# Fitting a minibinder to a DUF4375 protein surface

The surface covered on this target, a DUF4375 domain-containing protein from Blastocatellia, combines helices bearing aromatic and charged side chains with a proline-rich loop. The minibinder meets it with two helices and nearby loops.

Target sequence: METEDPLAGIWNDLPLTDDVDENLAWYRRLTRVQQVIYSTSNLTAEVYNGGFHQYFDNSSGLNAPEAADNFQELGLDDVADLVKEAMLVFGSDFPRDREARQAFLEAIPGDEPSEWNPFFLLDDRFYEIIKIPGAPPLHDEDRLTVALKNLVVKADS

Starting binder: MSREDVVVRIEKEDPKDFPPEYERAIRIPELPEDLRKELIEALEKKLGGSVVIIERDGDLIIGELPYGEFHRHLIKDFAKYHGAPYVA

Predicted structure:
């Protein structure tokens, strides 16, 4: 079960541009709980939808370093490590600038998904590790859903 | 519960009936109605509006985003859950 509306109101002053400093300032104005929910949920939604390629191609990919740290804070160290592996596709100096990430991704040659999509195997690993251990393959929740519910309960007490 | 009488098969399909961003499509032929409904529910629940599904003559046609692979992973898990052979 998802936590209802912990992100209410955060979208009102979302930057209209991809400017790194403006987007980081917006992120930093969120409460700590909101930072954790936003960063990890957005990454997960993007990766479910179009893989790490989509995540890094979109503006919210600028928060990948924060998402990795926040997965670790939730006790999802294997997911955090996977996000860090995905970031390293760009090299040791992760580009927060969206145009830089897009240019990098557009330059990758190849005829097959395993060639032109450097995240192909990482996406598959993400889908496997995000599952709750021992749960049926079609179980409604994942490890993030459970971790975020626990985070919200703990913050309210 | 085993559905050894069913094969979950993924076949290439023409994406012509999908919005332009869905540049590829797959077809899952000959699923019994109960399994089709269950798979549609699972895909929509996990992927929400990011998955587009057409039912045609007992087949499921699924539009694919260029980099999206989660629906294929879900279909494989679905076959495993029902004890059905999976062919891609």
């Amino acid at each position: 079960m998802e936590t209802e509306d912990p992100l209410a109101g955060i979208w009102n002053d979302l930057p209209l541009t991809d400017d790194v400093d403006e987007n980081l300032a917006w992120y930093r104005r969120l409460t700590r709980v909101q930072q954790v929910i936003y960063s990890t949920s957005n990454l997960t939604a993007e990766v479910y939808n179009g893989g790490f390629h989509q995540y890094f191609d979109n503006s919210s990919g600028l928060n990948a370093p924060e998402a990795a740290d926040n997965f670790q804070e939730l006790g999802l160290d294997d997911v955090a490590d996977l996000v860090k592996e995905a970031m390293l596709v760009f090299g040791s100096d992760f580009p927060r600038d969206r145009e830089a990430r897009q240019a990098f991704l557009e330059a990758i040659p190849g005829d097959e998904p395993s060639e032109w999509n450097p995240f192909f195997l990482l996406d598959d690993r993400f889908y496997e590790i995000i599952k709750i251990p021992g749960a049926p393959p079609l179980h409604d929740e994942d490890r993030l859903t459970v971790a975020l519910k626990n985070l919200v309960v703990k913050a309210d007490s | 519960m085993s559905r050894e009488d069913v094969v979950v098969r993924i076949e290439k399909e023409d994406p012509k009936d999908f919005p332009p961003e869905y540049e590829r499509a797959i077809r899952i032929p000959e699923l019994p109605e109960d399994l089709r409904k269950e798979l549609i529910e699972a895909l929509e629940k996990k992927l929400g509006g990011s998955v587009v599904i057409i039912e045609r003559d007992g087949d499921l046609i699924i539009g694919e985003l260029p980099y999206g692979e989660f629906h294929r992973h879900l279909i494989k898990d679905f076959a495993k859950y029902h004890g059905a052979p999976y062919v891609a």

All structures and binding changes here come from a model's assessment of each variant, not from measurement. Mutations are always in the binder, and each design is compared with the working design, the best one so far.

## 1. Positions 50, 77 and 78

The binder with glutamate in place of Ser50, asparagine in place of Asp77 and histidine in place of Phe78 is predicted to underperform the starting design badly. No reliable pose emerges. Ser50 normally hydrogen-bonds to the target's Asn49, and Asp77 forms a salt bridge with its Lys131. Neutral asparagine cannot keep that bridge, which is one possible cause.

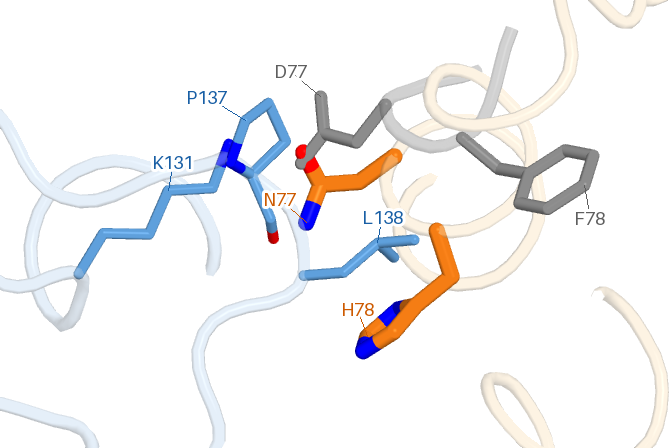
Asparagine 77 and histidine 78 overlaid on the earlier pose near target Lys131, Pro137 and Leu138, with old side chains gray, new ones orange and target residues blue. Dashes in these pictures mark polar contacts in a single prediction; the discussion ignores those that don't recur across predictions.

## 2. Positions 46, 67 and 78

With proline in place of Lys46, aspartate in place of Tyr67 and tryptophan in place of Phe78, predicted binding deteriorates sharply. The model cannot place this binder with confidence. Proline may disturb the first helix, where Lys46 hydrogen-bonds to the backbone of target His139, while aspartate removes a ring lying against target His53 and Trp116.

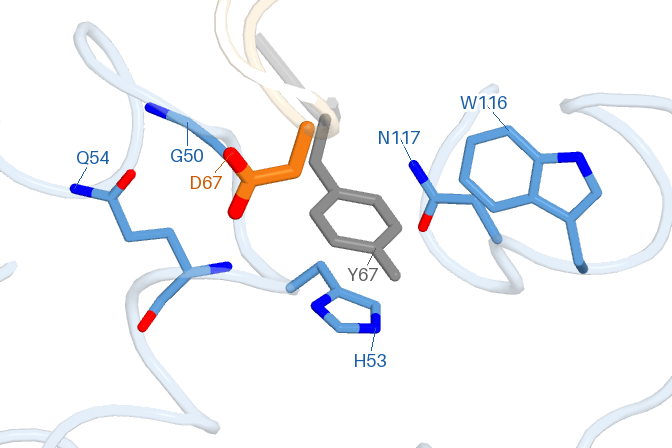
Aspartate in place of Tyr67, overlaid on the earlier pose near target His53, Trp116 and Asn117.

## 3. Positions 47, 70 and 77

If we introduce tyrosine in place of Leu47, isoleucine in place of Phe70 and asparagine in place of Asp77, we see much looser predicted binding. The pose is again uncertain. Leu47 only grazes the target's Tyr48, but Phe70 rests against both Tyr48 and Tyr127. Losing that ring together with the charge at 77 may be too much.

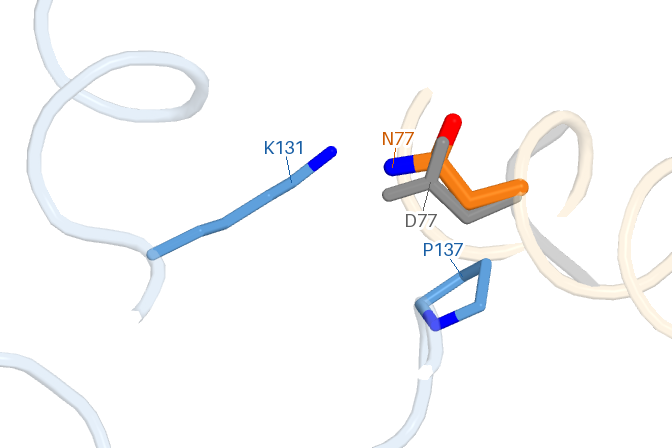
Asparagine in place of Asp77, overlaid on the earlier pose near target Lys131 and Pro137.

## 4. Positions 65, 73 and 81

The binder with alanine in place of Leu65, tyrosine in place of His73 and arginine in place of Tyr81 is predicted to fall far behind. It has no dependable pose. His73, on the second helix, hydrogen-bonds to target Asp124 and Lys131, and a longer ring may not fit. Arginine also gives up Tyr81's flat face against target Pro136 and Pro137.

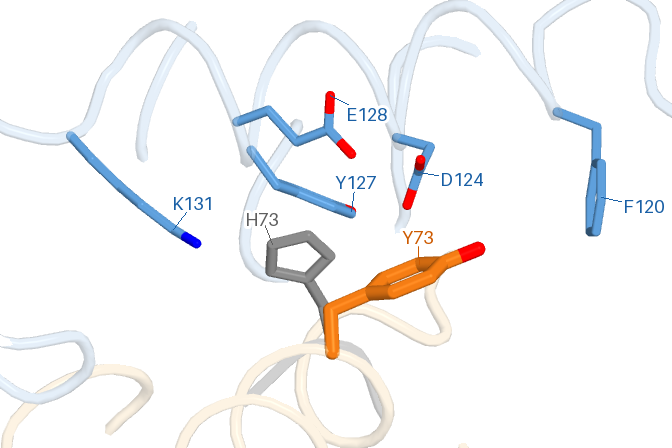
Tyrosine in place of His73, overlaid on the earlier pose near target Asp124, Tyr127, Glu128 and Lys131.

## 5. Position 77

With glutamate in place of Asp77, predicted binding improves greatly. The salt bridge to target Lys131 survives, and the longer side chain reaches the target's loop, touching Pro137 and Leu138 and hydrogen-bonding to the Leu138 backbone. That reach seems to outweigh sitting near the like-charged target Glu128 and losing contacts elsewhere, including His73's bond to target Asp124. This becomes the working design.

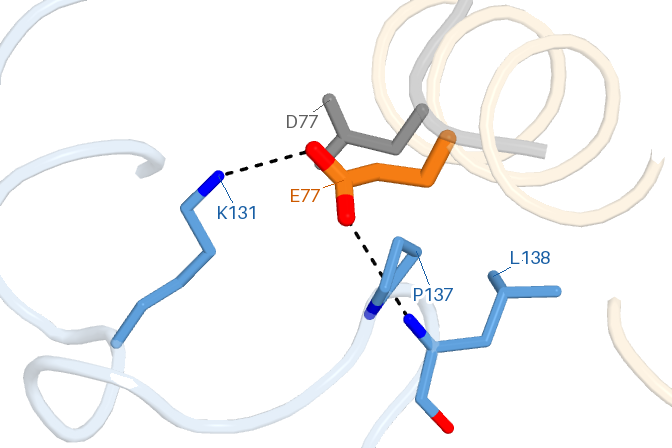
Glutamate in place of Asp77, with target Lys131, Pro137 and Leu138.

## 6. Positions 65, 73 and 78

If we introduce lysine in place of Leu65, tryptophan in place of His73 and tyrosine in place of Phe78, predicted binding is far looser. No convincing complex forms. These positions currently touch target Asn49, Tyr127 and Glu128, and Leu138, respectively. Crowding at 73 would fit design 4 too, but both designs also change Leu65.

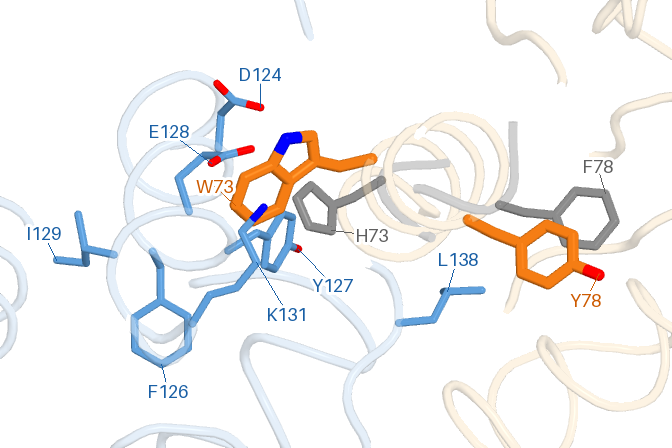
Tryptophan 73 and tyrosine 78, overlaid on the earlier pose near target Tyr127, Glu128, Lys131 and Leu138.

## 7. Position 77

The binder with phenylalanine in place of Glu77 is predicted to underperform the working design severely. This mutation alone leaves the pose unresolved. The ring can neither pair with target Lys131 nor hydrogen-bond to the Leu138 backbone, suggesting that hydrophobic bulk cannot substitute for an acid here.

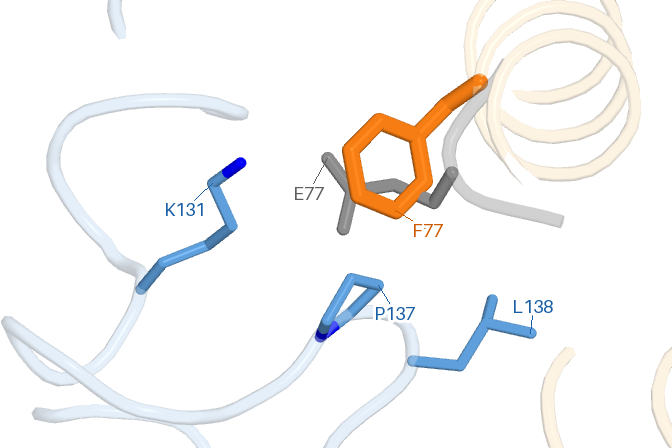
Phenylalanine in place of Glu77, overlaid on the earlier pose near target Lys131, Pro137 and Leu138.

## 8. Positions 69, 78 and 84

With histidine in place of Glu69, serine in place of Phe78 and leucine in place of Ala84, predicted binding improves. Glu69, in a loop, touches only target Phe120. Histidine adds Tyr127 and a hydrogen bond to Asp123, plausibly suiting this acidic, aromatic patch better. Ser78 barely reaches target Leu138, which Glu38 and Ala42 now contact, and Leu84 has no steady partner. No single mutation can take the credit, and all three carry forward.

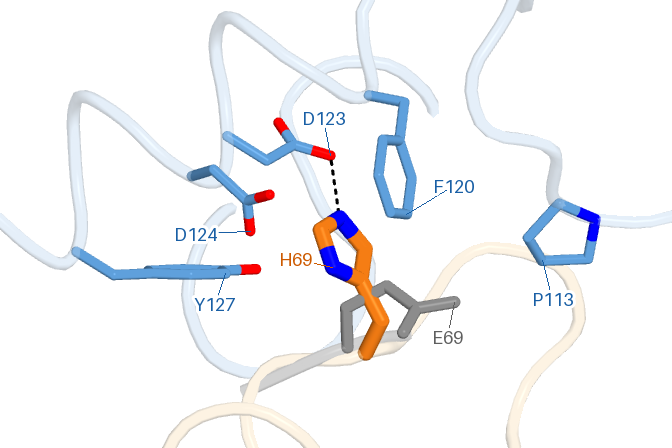
Histidine in place of Glu69, with target Phe120, Asp123, Asp124 and Tyr127.

## 9. Positions 24, 38 and 77

If we introduce glutamine in place of Arg24, arginine in place of Glu38 and glycine in place of Glu77, we see far weaker predicted binding. There is no trustworthy pose. Arg24 normally touches target Pro113, and Glu38 touches Leu138. Glycine removes the salt bridge to target Lys131 and may loosen the second helix, making it a likely contributor.

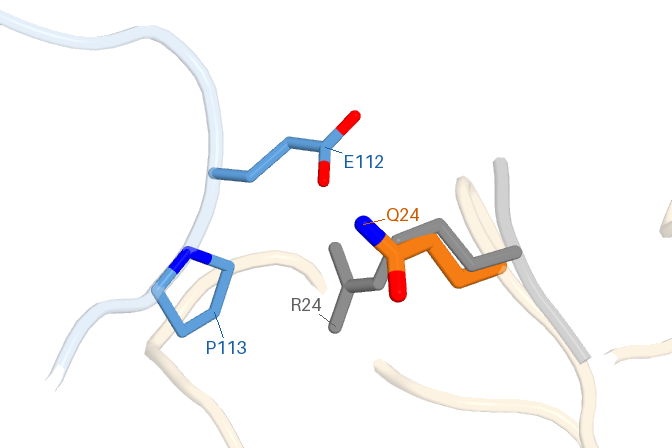
Glutamine in place of Arg24, overlaid on the earlier pose near target Glu112 and Pro113.

## 10. Positions 24, 70 and 77

The binder with glutamate in place of Arg24, methionine in place of Phe70 and aspartate in place of Glu77 is predicted to underperform the working design. Position 24 loses target Pro113, while Asp77 keeps the Lys131 bridge. Methionine still meets target Tyr48 and Tyr127, though a flexible chain may fit them less snugly than a ring.

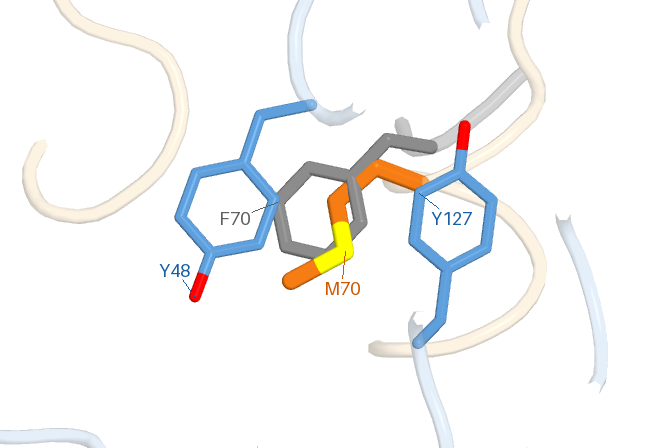
Methionine in place of Phe70, with target Tyr48 and Tyr127.

## 11. Positions 46, 47 and 65

With arginine in place of Lys46, tyrosine in place of Leu47 and threonine in place of Leu65, predicted binding deteriorates. Arginine keeps Lys46's current salt bridge to target Asp142 and adds a hydrogen bond to the His139 backbone. However, Tyr47 retains only target Asn49, losing Tyr48, and Thr65 has no lasting contact. The lost packing may outweigh the new bond.

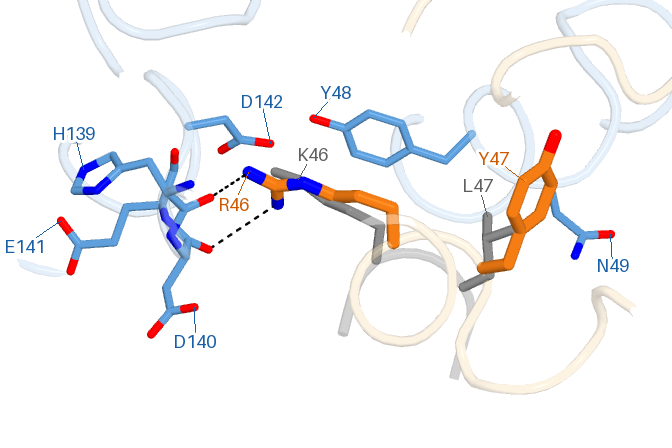
Arginine 46 and tyrosine 47, with target Tyr48, Asn49, His139 and Asp142.

## 12. Positions 69, 77 and 78

If we introduce glutamate in place of His69, aspartate in place of Glu77 and phenylalanine in place of Ser78, predicted binding is looser. Asp77 still pairs with target Lys131, and Phe78 regains Leu138. Glu69 keeps only target Phe120, giving up Asp123 and Tyr127, which supports the idea that histidine matters here without proving it.

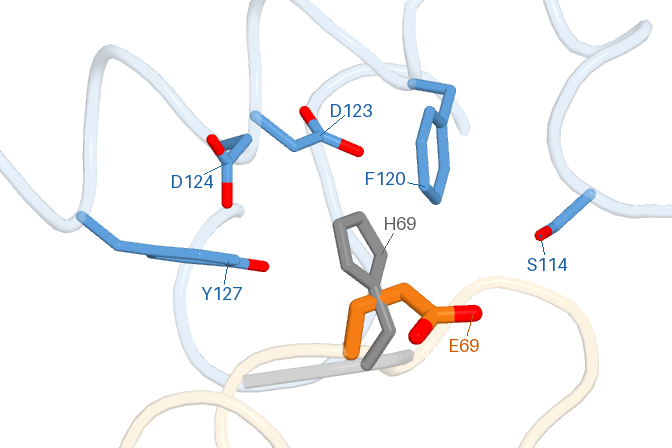
Glutamate in place of His69, with target Phe120, Asp123, Asp124 and Tyr127.

## 13. Positions 24, 42 and 70

The binder with isoleucine in place of Arg24, methionine in place of Ala42 and tryptophan in place of Phe70 is predicted to trail the working design by a wide margin. Ile24 only brushes target Pro113, Met42 adds Pro137 to its Leu138 contact, and Trp70 keeps both target tyrosines. These contacts do not explain so large a drop, though the bulkier side chains may shift the fit.

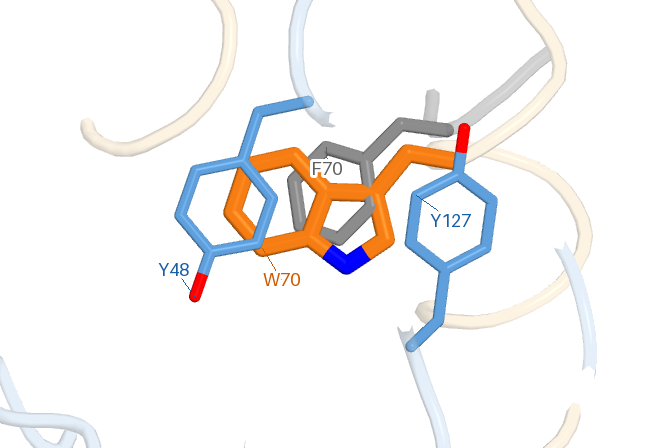
Tryptophan in place of Phe70, with target Tyr48 and Tyr127.

## 14. Positions 46, 47 and 69

With arginine in place of Lys46, tyrosine in place of Leu47 and tryptophan in place of His69, predicted binding deteriorates steeply. Trp69 keeps target Phe120 but loses Asp123 and Tyr127, and Arg46 loses the bridge to target Asp142. Design 11 shares the first two mutations and suffers less, hinting that tryptophan suits position 69 poorly.

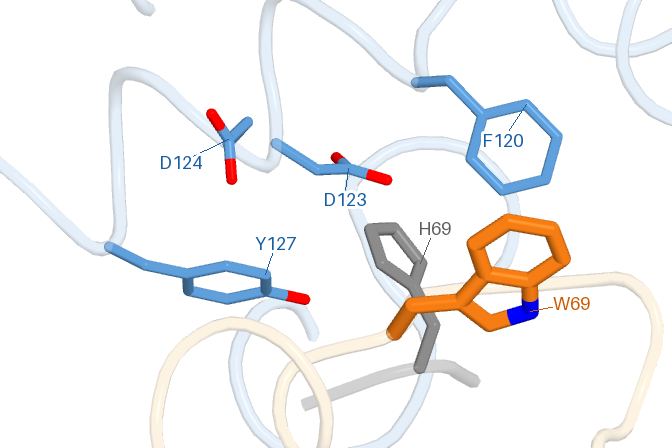
Tryptophan in place of His69, with target Phe120, Asp123, Asp124 and Tyr127.

## 15. Positions 24, 42 and 77

If we introduce glutamate in place of Arg24, valine in place of Ala42 and aspartate in place of Glu77, we see tighter predicted binding. Glu24 has no stable contact. Val42 covers target Pro137 as well as Leu138, and nearby Lys45 gains a hydrogen bond to the Leu138 backbone. Asp77 keeps target Lys131 without crowding Glu128, so glutamate's reach may be unnecessary once the first helix holds the loop.

Design 10 shares the mutations at 24 and 77, so the contrast points to gaining Val42, keeping Phe70, or both. All three mutations join the working design.

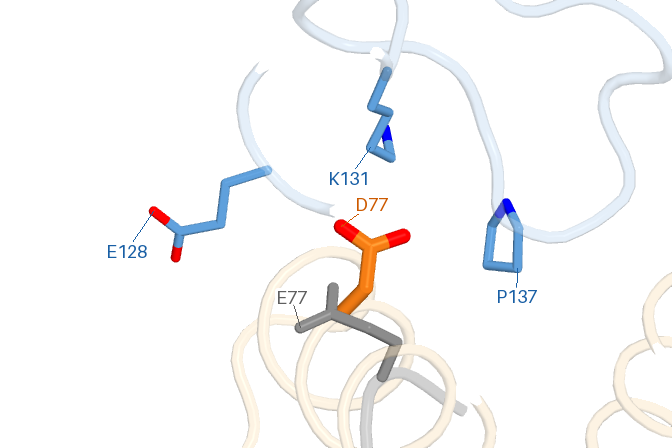
Aspartate in place of Glu77, with target Glu128, Lys131 and Pro137.

## 16. Position 67

The binder with aspartate in place of Tyr67 is predicted to underperform the working design. Tyrosine hydrogen-bonds to target His53 and lies against His53, Trp116 and Asn117, whereas aspartate touches only Gly50. A short, charged side chain apparently cannot cover this partly aromatic patch.

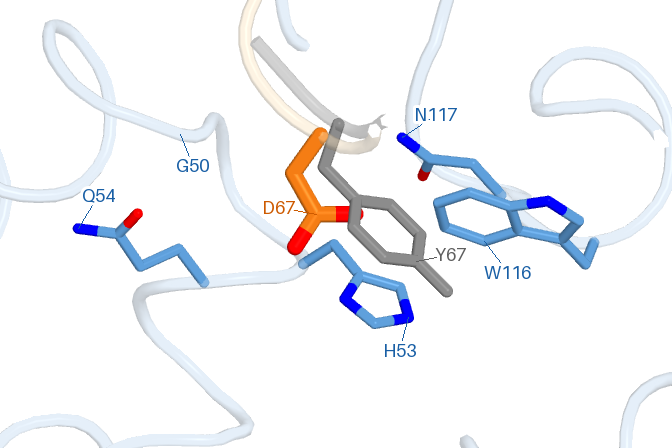
Aspartate in place of Tyr67, with target Gly50, His53, Trp116 and Asn117.

## 17. Position 65

With isoleucine in place of Leu65, predicted binding stays about the same. Isoleucine picks up target Asn49 where leucine has no steady contact, but this seems to add little, so Leu65 stays.

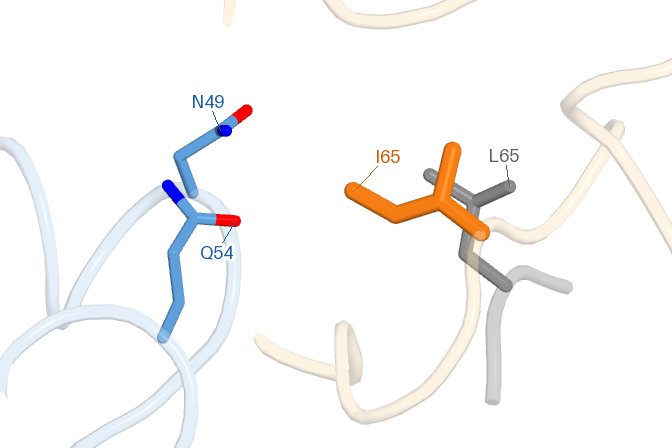
Isoleucine in place of Leu65, with target Asn49 and Gln54.

## What this target wants

The best binder is design 15, with a confidently modelled interface and predicted binding far better than the start. It carries Glu24, Val42, His69, Ser78 and Leu84, with position 77 back at aspartate.

Final binder: MSREDVVVRIEKEDPKDFPPEYEEAIRIPELPEDLRKELIEVLEKKLGGSVVIIERDGDLIIGELPYGHFHRHLIKDSAKYHGLPYVA

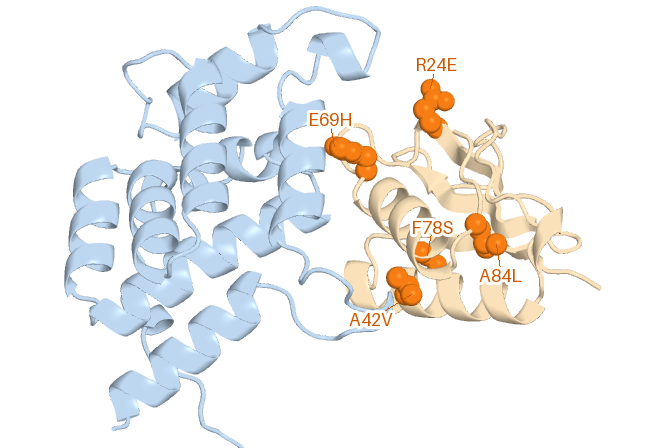
The final complex, with the target pale blue, the binder pale orange and side chains that differ from the start as orange spheres.

Single mutations give the clearest lessons. The predictions favor an acid at binder position 77, paired with target Lys131, its best length apparently depending on the surroundings. They also favor Tyr67 against target His53 and Trp116. Phenylalanine at 77 and aspartate at 67 are best avoided, while position 65 accepts leucine or isoleucine.

On the weaker evidence of combined mutations, the predictions favor His69 bonding to target Asp123 and Asp124, Phe70 against Tyr48 and Tyr127, and the compact His73 beside Tyr127 and Glu128. Along the target's loop, they favor Val42 on Pro137 and Leu138, Tyr81 over the prolines, and Lys45 and Lys46 bonding to the backbone, with Lys45 also pairing with target Asp140. They discourage losing the charge at 77 or enlarging the rings at 69, 70 and 73, since every design that does so is predicted to bind far worse.